# Changes to a minibinder against a DZANK-type domain-containing protein

The target was a DZANK-type domain-containing protein from Bacillaceae.

Target sequence: MNDLQSKLGGGLNKIQDSLQQGKQKLQTVQEISQQKKIIQEASSKRALLLIQAGEEVYRKVRNGDIQNEELKERFNLLIELDQRIYGAQQMITSLNQANSDSMSCTGCGSAVTANDKFCGSCGTQVVIPSSEELDTKVCRTCDQSVPANTQFCNCCGTKF

Starting binder sequence: DDERFFNIMRGYFMLDRAAYNLIESGDYSEEELEEMLEYLEHMEELLKELKEEEEDEERREMIQMMIERIRERKREVRELLREARRRERQ

A model of the two together, with the target as the first chain:
Amino acid sequence: MNDLQSKLGGGLNKIQDSLQQGKQKLQTVQEISQQKKIIQEASSKRALLLIQAGEEVYRKVRNGDIQNEELKERFNLLIELDQRIYGAQQMITSLNQANSDSMSCTGCGSAVTANDKFCGSCGTQVVIPSSEELDTKVCRTCDQSVPANTQFCNCCGTKF
Amino acid sequence: DDERFFNIMRGYFMLDRAAYNLIESGDYSEEELEEMLEYLEHMEELLKELKEEEEDEERREMIQMMIERIRERKREVRELLREARRRERQ
Repeated sequence: MNDLQSKLGGGLNKIQDSLQQGKQKLQTVQEISQQKKIIQEASSKRALLLIQAGEEVYRKVRNGDIQNEELKERFNLLIELDQRIYGAQQMITSLNQANSDSMSCTGCGSAVTANDKFCGSCGTQVVIPSSEELDTKVCRTCDQSVPANTQFCNCCGTKF
Repeated sequence: DDERFFNIMRGYFMLDRAAYNLIESGDYSEEELEEMLEYLEHMEELLKELKEEEEDEERREMIQMMIERIRERKREVRELLREARRRERQ
């Protein structure tokens, strides 16, 4: 009788201990998951805010509204990248025009016209194919040559 | 899906830059302001559609912040448009 009660009590305690360990482990995993979610959400907001602030400072340095040599050096690569992006967009539009009667957006491929300033499907600025017969002008901010009727510089966005 | 997200995000940055440069120029017509407002309104609708399609909470939060930024630009352009219309009546 006492030996059987001891064995039954020992078995029940082991089962209860195992269940409590499983509950505590699950609660720990849930708590870690909640903290990881907080980190992910805060990190994403932080990244977007930094990108937006970087774009603002870049525009102001490029326009001359902020004069700081370290920032100018830091952003020199962005000027080169903006020029490279625009050059690639011009190449894409020229290649597409050679293969089609219609213009297409360099960002999403949707049909656009020369009168569209921004694509209706994705918002990307419309890039007109290069031509030696096309009148051009030079952007006062970045020195990029663009079509004469351009409202916003294709490279830096400066309003004409 | 990822391609659509990135295409719209690139368009967003270009449009926001154009809006900022229009406002900062101080040299704009009523027609230019009206056109910019239309582009900003269209971008807001694209971002709302993108948010509804997006299942990732982090991307949904990013899209919401972009929507709020576009709304701020719209308010700025609307104020300038009201001022331009007053000048045209004088």

All structures and all gains or losses in binding were computed, and none was confirmed by measurement.

1. The first variant changed A to F at position 18, Y to G at 20 and M to L at 43. In helix 1, A18 had rested on target F152 and Y20 on target R59, while M43 in helix 2 grazed target C122 and G123. Predicted binding went up, and this variant became the parent sequence. F18 reached target K117, F118, F152 and G157, and L43 made no lasting contact. With the tyrosine gone, binder N21 and E24 engaged target R59. Filling an aromatic patch and uncovering the arginine could both have helped, but the changes were not separated.

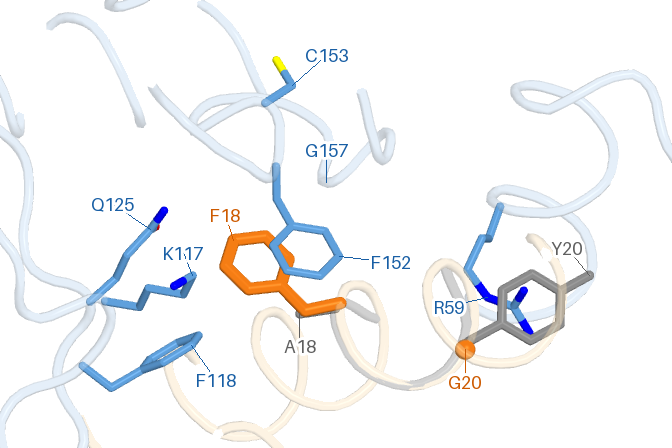
A to F at 18 and Y to G at 20 near target R59, F118 and F152, with old side chains gray, new ones orange and target residues blue. The close-ups each come from a single predicted structure, whose polar contacts are dashed; the discussion ignores those that don't recur across predictions.

2. Next came N to D at position 21 in helix 1. The asparagine had lain against target R59 and hydrogen-bonded to target N63 and the G157 backbone. The variant was likely a far poorer binder than the parent sequence, and could not be placed reliably on the target. Aspartate has nearly the same shape but cannot donate a hydrogen bond, so the amide probably mattered more than a negative charge near the arginine.

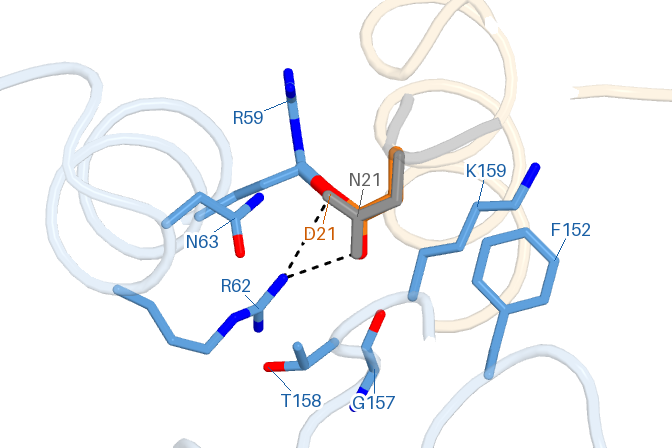
N to D at 21, with target R59, N63 and G157.

3. This variant changed L to G at position 22, where the helix 1 leucine had leaned on target F152 and K159. The predicted interaction suffered badly, and no dependable complex emerged. Glycine presumably left the phenylalanine ring without its nonpolar cover, and may also have loosened the end of the helix.

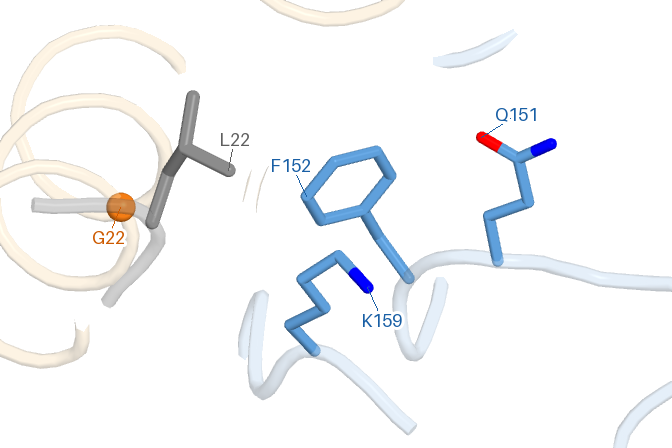
L to G at 22, with target Q151, F152 and K159.

4. Three changes came together: F to H at position 18, L to Y at 46 and R to K at 69. F18 had touched target K117, F118, F152 and G157, L46 in helix 2 had met target C122, and R69 in helix 3 had paired with target E56. According to the model, the combination likely diminished binding. H18 kept only target F152 and G157, Y46 hydrogen-bonded to the target G120 backbone, and K69 lost the salt bridge. Binder M14 and L15 also left target F118, so thinner nonpolar packing was one plausible cause.

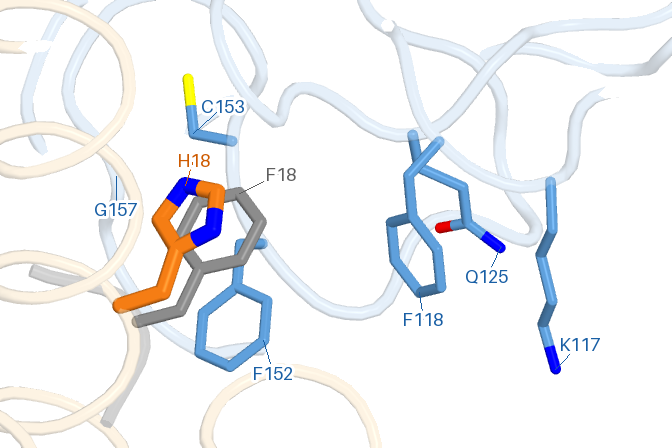
F to H at 18, with target K117, F118, F152 and G157.

5. In helix 3, E was changed to I at position 61. The glutamate had lain along target K45 and formed a salt bridge with it. Computed binding rose, and the change was carried into the parent sequence. I61 sat against E41, S44 and K45 on the target helix. The carbon portions of charged side chains can make a good nonpolar surface, and covering them was apparently worth more than an exposed ion pair.

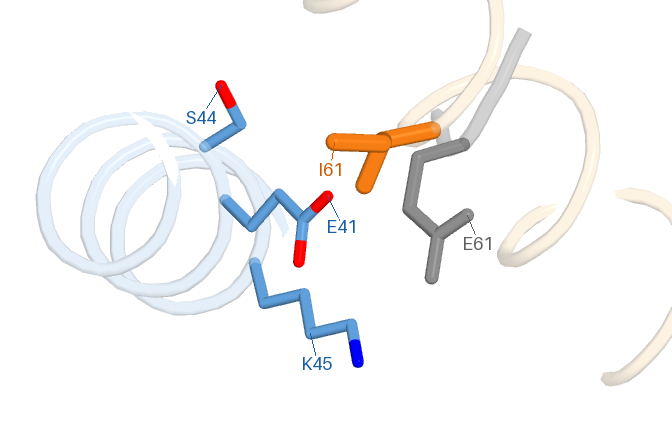
E to I at 61, with target E41, S44 and K45.

6. This variant changed R to E at position 17, E to T at 35 and M to R at 62. R17 in helix 1 had formed salt bridges with target E55 and D82 and a hydrogen bond to the target C156 backbone. E35 in helix 2 had paired with target K117, and M62 in helix 3 had touched target L48. The result was likely a much weaker binder than the parent sequence, with no trustworthy placement. An acid facing two target acids was an obvious suspect, though so was a charge beside the target's leucine.

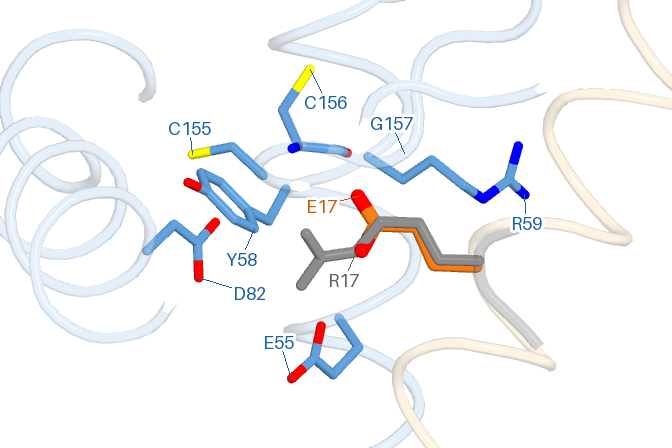
R to E at 17, laid onto the parent sequence's pose, with target E55, D82 and C156.

7. The next changes were R to L at position 17, E to K at 32 and I to R at 61. R17 had bridged target E55 and D82, E32 in helix 2 had touched target Q151, and I61 had covered target E41, S44 and K45. The modelled interaction suffered greatly, leaving the binder's position uncertain. Leucine could not replace the salt bridges, and the new positive charges may have been repelled by target K159 and K45. Both variants lacking R17 fared badly, which suggested its importance without isolating it.

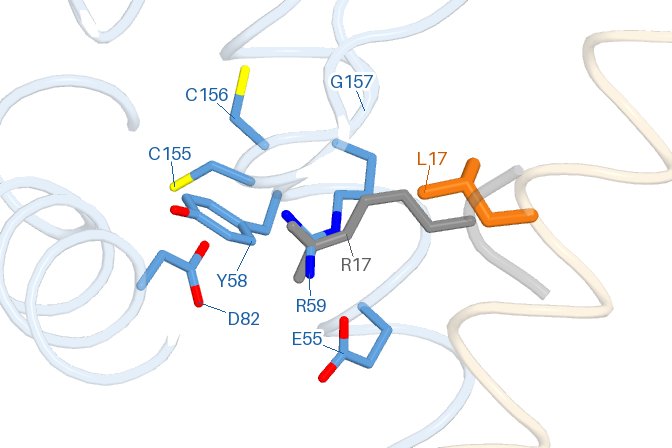
R to L at 17, with target E55, Y58, R59 and D82.

8. In helix 1, G was changed to S at position 11, which had only brushed target F118 and G123. The model indicated that this likely enhanced binding, and S11 joined the parent sequence. The serine touched target F118 and hydrogen-bonded to the backbone of target G123 and Q125, although binder N7 lost contacts nearby. A small polar side chain seemed to suit the exposed backbone of this loop, and serine may also have steadied the helix.

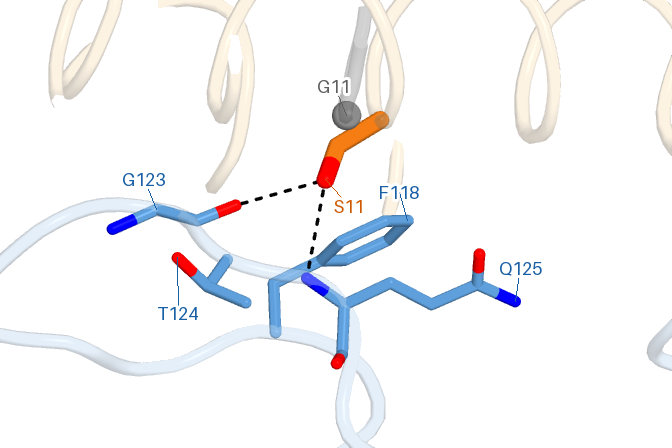
G to S at 11, with target F118, G123, T124 and Q125.

9. This variant changed H to F at position 42 in helix 2, where the histidine had made only glancing contact with target G120. Predicted binding fell sharply, and the model found no convincing arrangement of the two chains. The histidine's sparse contacts did not explain so large a loss.

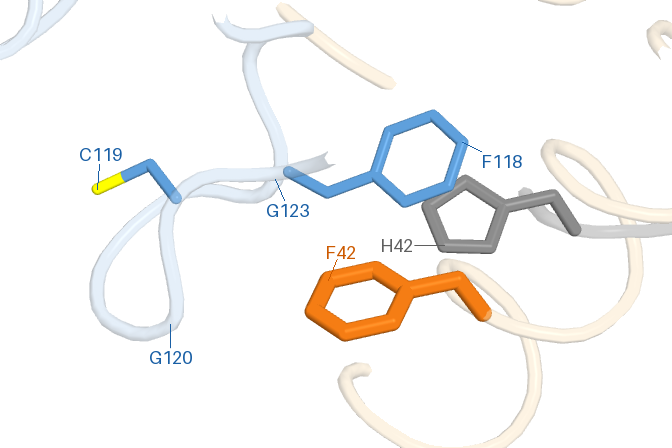
H to F at 42, with target F118, C119, G120 and G123.

10. Next was R to S at position 10 in helix 1, where the arginine had just reached target I85 and Q89. This was likely a poorer binder than the parent sequence. S10 had no consistent partner, and binder M14 lost its contact with target Q125. The long side chain may have supported this edge of the interface, but the contacts offered little explanation.

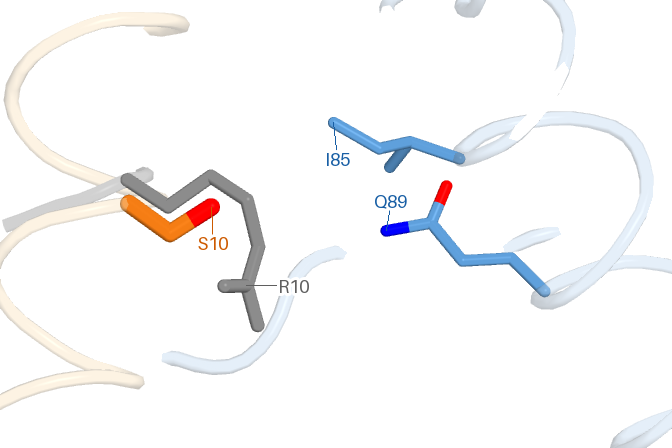
R to S at 10, with target I85 and Q89.

11. In helix 2, E was changed to H at position 35, which in the parent sequence only skimmed target Q151. The predicted interaction was essentially unaffected, and the change was not kept. H35 touched target F118 and hydrogen-bonded to target Q125, while binder S11 left those residues for target C122 and T124. The gain may simply have been an exchange of partners.

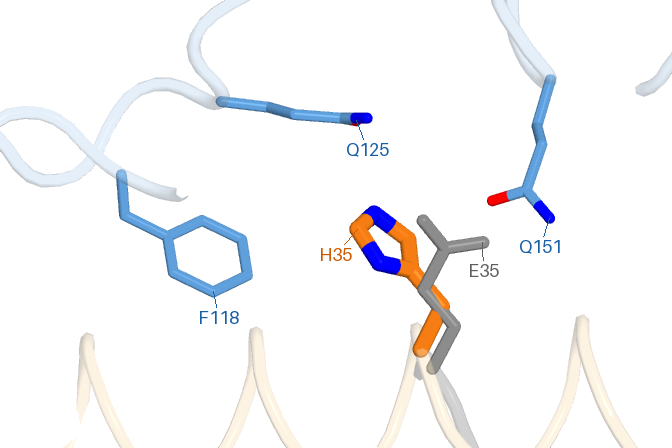
E to H at 35, with target F118, Q125 and Q151.

12. Three helix 1 residues were returned to their starting identities: S to G at position 11, F to A at 18 and G to Y at 20. S11 had bonded to the target backbone at G123 and Q125, F18 had covered target F152 and G157, and G20 had scarcely met target R59. By the model's account, this likely diminished binding a great deal. G11 made no hydrogen bonds, and A18 touched target F118 and F152 but missed G157. Y20 lay on target R59 again, while binder N21 lost its hold on target R59 and N63. The tyrosine may thus have competed with the asparagine, though any of the reversals could have contributed.

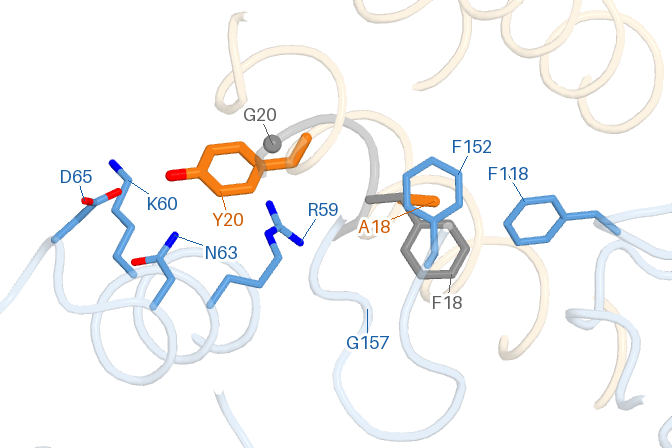
F to A at 18 and G to Y at 20, with target R59, N63, F118, F152 and G157.

13. This variant changed L to M at position 15, E to W at 24 and Y to E at 39. In helix 1, L15 had touched target F118 and E24 had paired with target R59 and K60, while Y39 in helix 2 had rested on target K117. Expected binding went down. M15 made no stable contact, W24 turned to target N63 and D65, and E39 met target F118. Losing the salt bridges and the leucine's packing may have outweighed these new contacts.

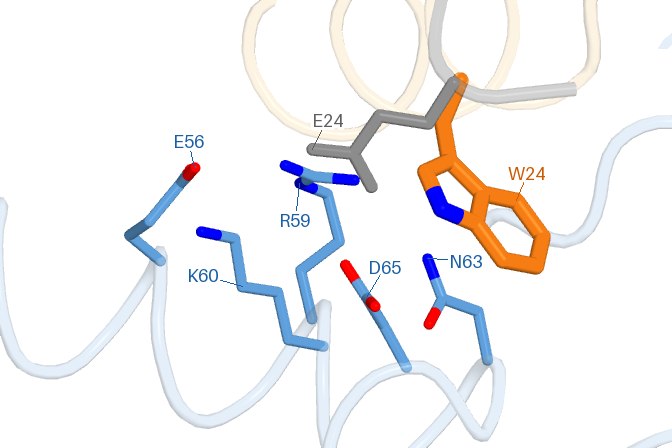
E to W at 24, with target R59, K60, N63 and D65.

14. In helix 3, E was changed to N at position 58, which had lightly touched target Q40 and S44. The variant was likely on par with the parent sequence and was set aside. N58 hydrogen-bonded to both target residues, but exposed polar groups already bond well to water, so the exchange probably gained little.

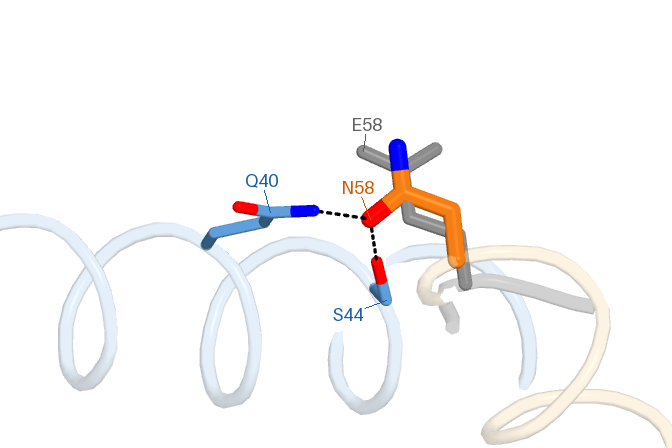
E to N at 58, with target Q40 and S44.

15. Helix 2 received Y to R at position 39, H to F at 42 and E to K at 45. Y39 had lain on target K117, H42 had grazed target G120, and E45 had no regular partner. The predicted interaction benefited, and all three changes entered the parent sequence. R39 lay against target F118 and hydrogen-bonded to target Q125, F42 covered target F118, C119 and G123, and K45 stayed clear of the target. Binder S11 gave up its earlier contacts with that loop. Since F42 alone had fared so badly in variant 9, its effect evidently depended on its neighbors. Perhaps replacing the tyrosine a turn away let the ring settle, but the contribution of position 45 was not separated.

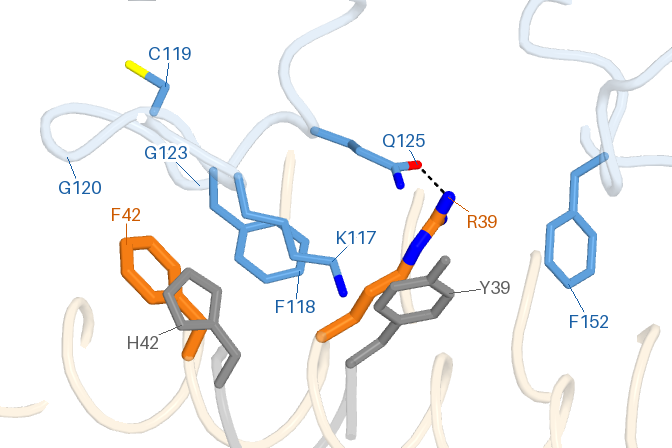
Y to R at 39 and H to F at 42, with target K117, F118, C119, G123 and Q125.

16. Next came S to Q at position 25, at the end of helix 1, where the serine had been just within reach of target K159. The model suggested no real effect on binding, and the serine stayed. Q25 lay against the lysine, but contact between two flexible surface side chains was probably worth little.

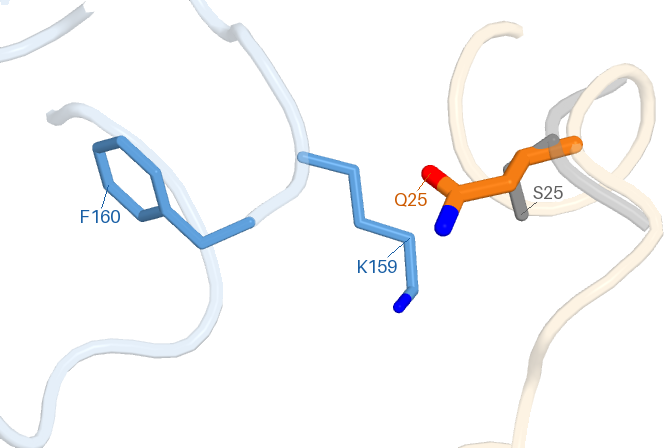
S to Q at 25, with target K159 and F160.

17. This variant changed E to Q at position 58 in helix 3, where the glutamate now rested on target S44. Predicted binding stayed put, and the parent sequence was retained. Q58 made the same contact. Together with the asparagine result, this suggested that the charge here was dispensable.

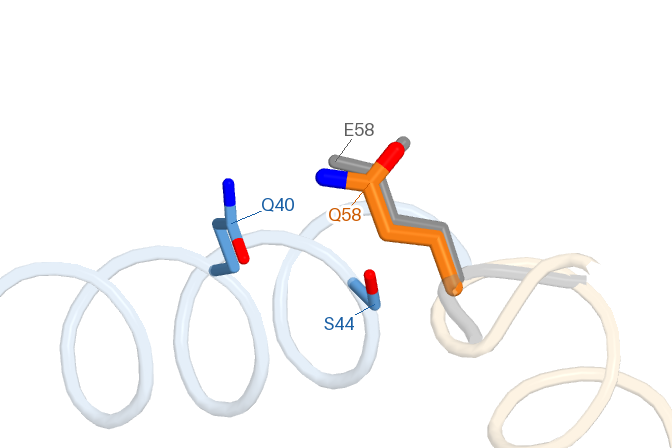
E to Q at 58, with target Q40 and S44.

18. In helix 1, E was changed to D at position 24. The glutamate had paired with target R59 and K60 while lying close to the acidic target E56 and D65. The variant likely bound about as well as the parent sequence and was not adopted. D24 kept both salt bridges, so side-chain length seemed to matter little as long as the acid reached its partners.

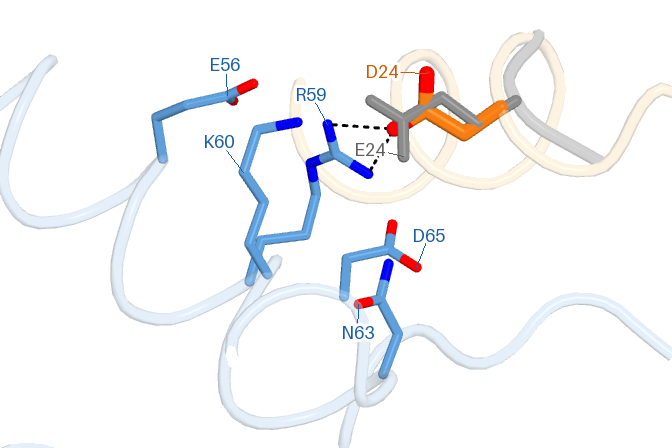
E to D at 24, with target E56, R59, K60 and D65.

The best design was variant 15, which carried the changes from variants 1, 5 and 8 as well as its own. It was predicted to bind far better than the starting sequence, with a confidently modelled interface.

Final binder sequence: DDERFFNIMRSYFMLDRFAGNLIESGDYSEEELEEMLERLEFLEKLLKELKEEEEDEERRIMIQMMIERIRERKREVRELLREARRRERQ

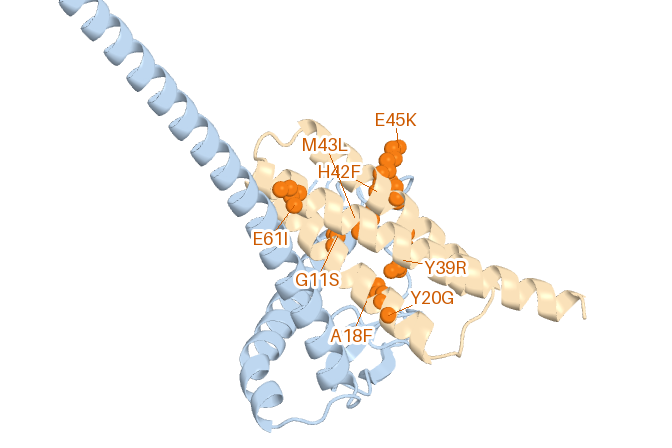
The final complex, with the target pale blue, the binder pale orange and side chains that differ from the start shown as orange spheres.

Against this target, the predictions favored nonpolar cover tied down by specific polar contacts. Binder F18 and L22 covered target F152, while I61, M62 and M65 lined the target helix around K45 and L48. The target loop from F118 to Q125 suited a small hydrogen-bonding residue at binder position 11, and accepted phenylalanine at 42 when R39 and K45 came with it. The polar core called for an amide at binder position 21 and probably an arginine at 17, facing target E55 and D82. Either acid served at binder position 24, opposite target R59 and K60.

The predictions argued most clearly against aspartate at binder position 21, glycine at 22, phenylalanine at 42 on its own and, less strongly, serine at 10. Combined changes also cautioned against removing R17, shrinking F18 or putting a bulky residue at 20. Extra contacts from binder positions 25, 35 and 58 brought no predicted gain.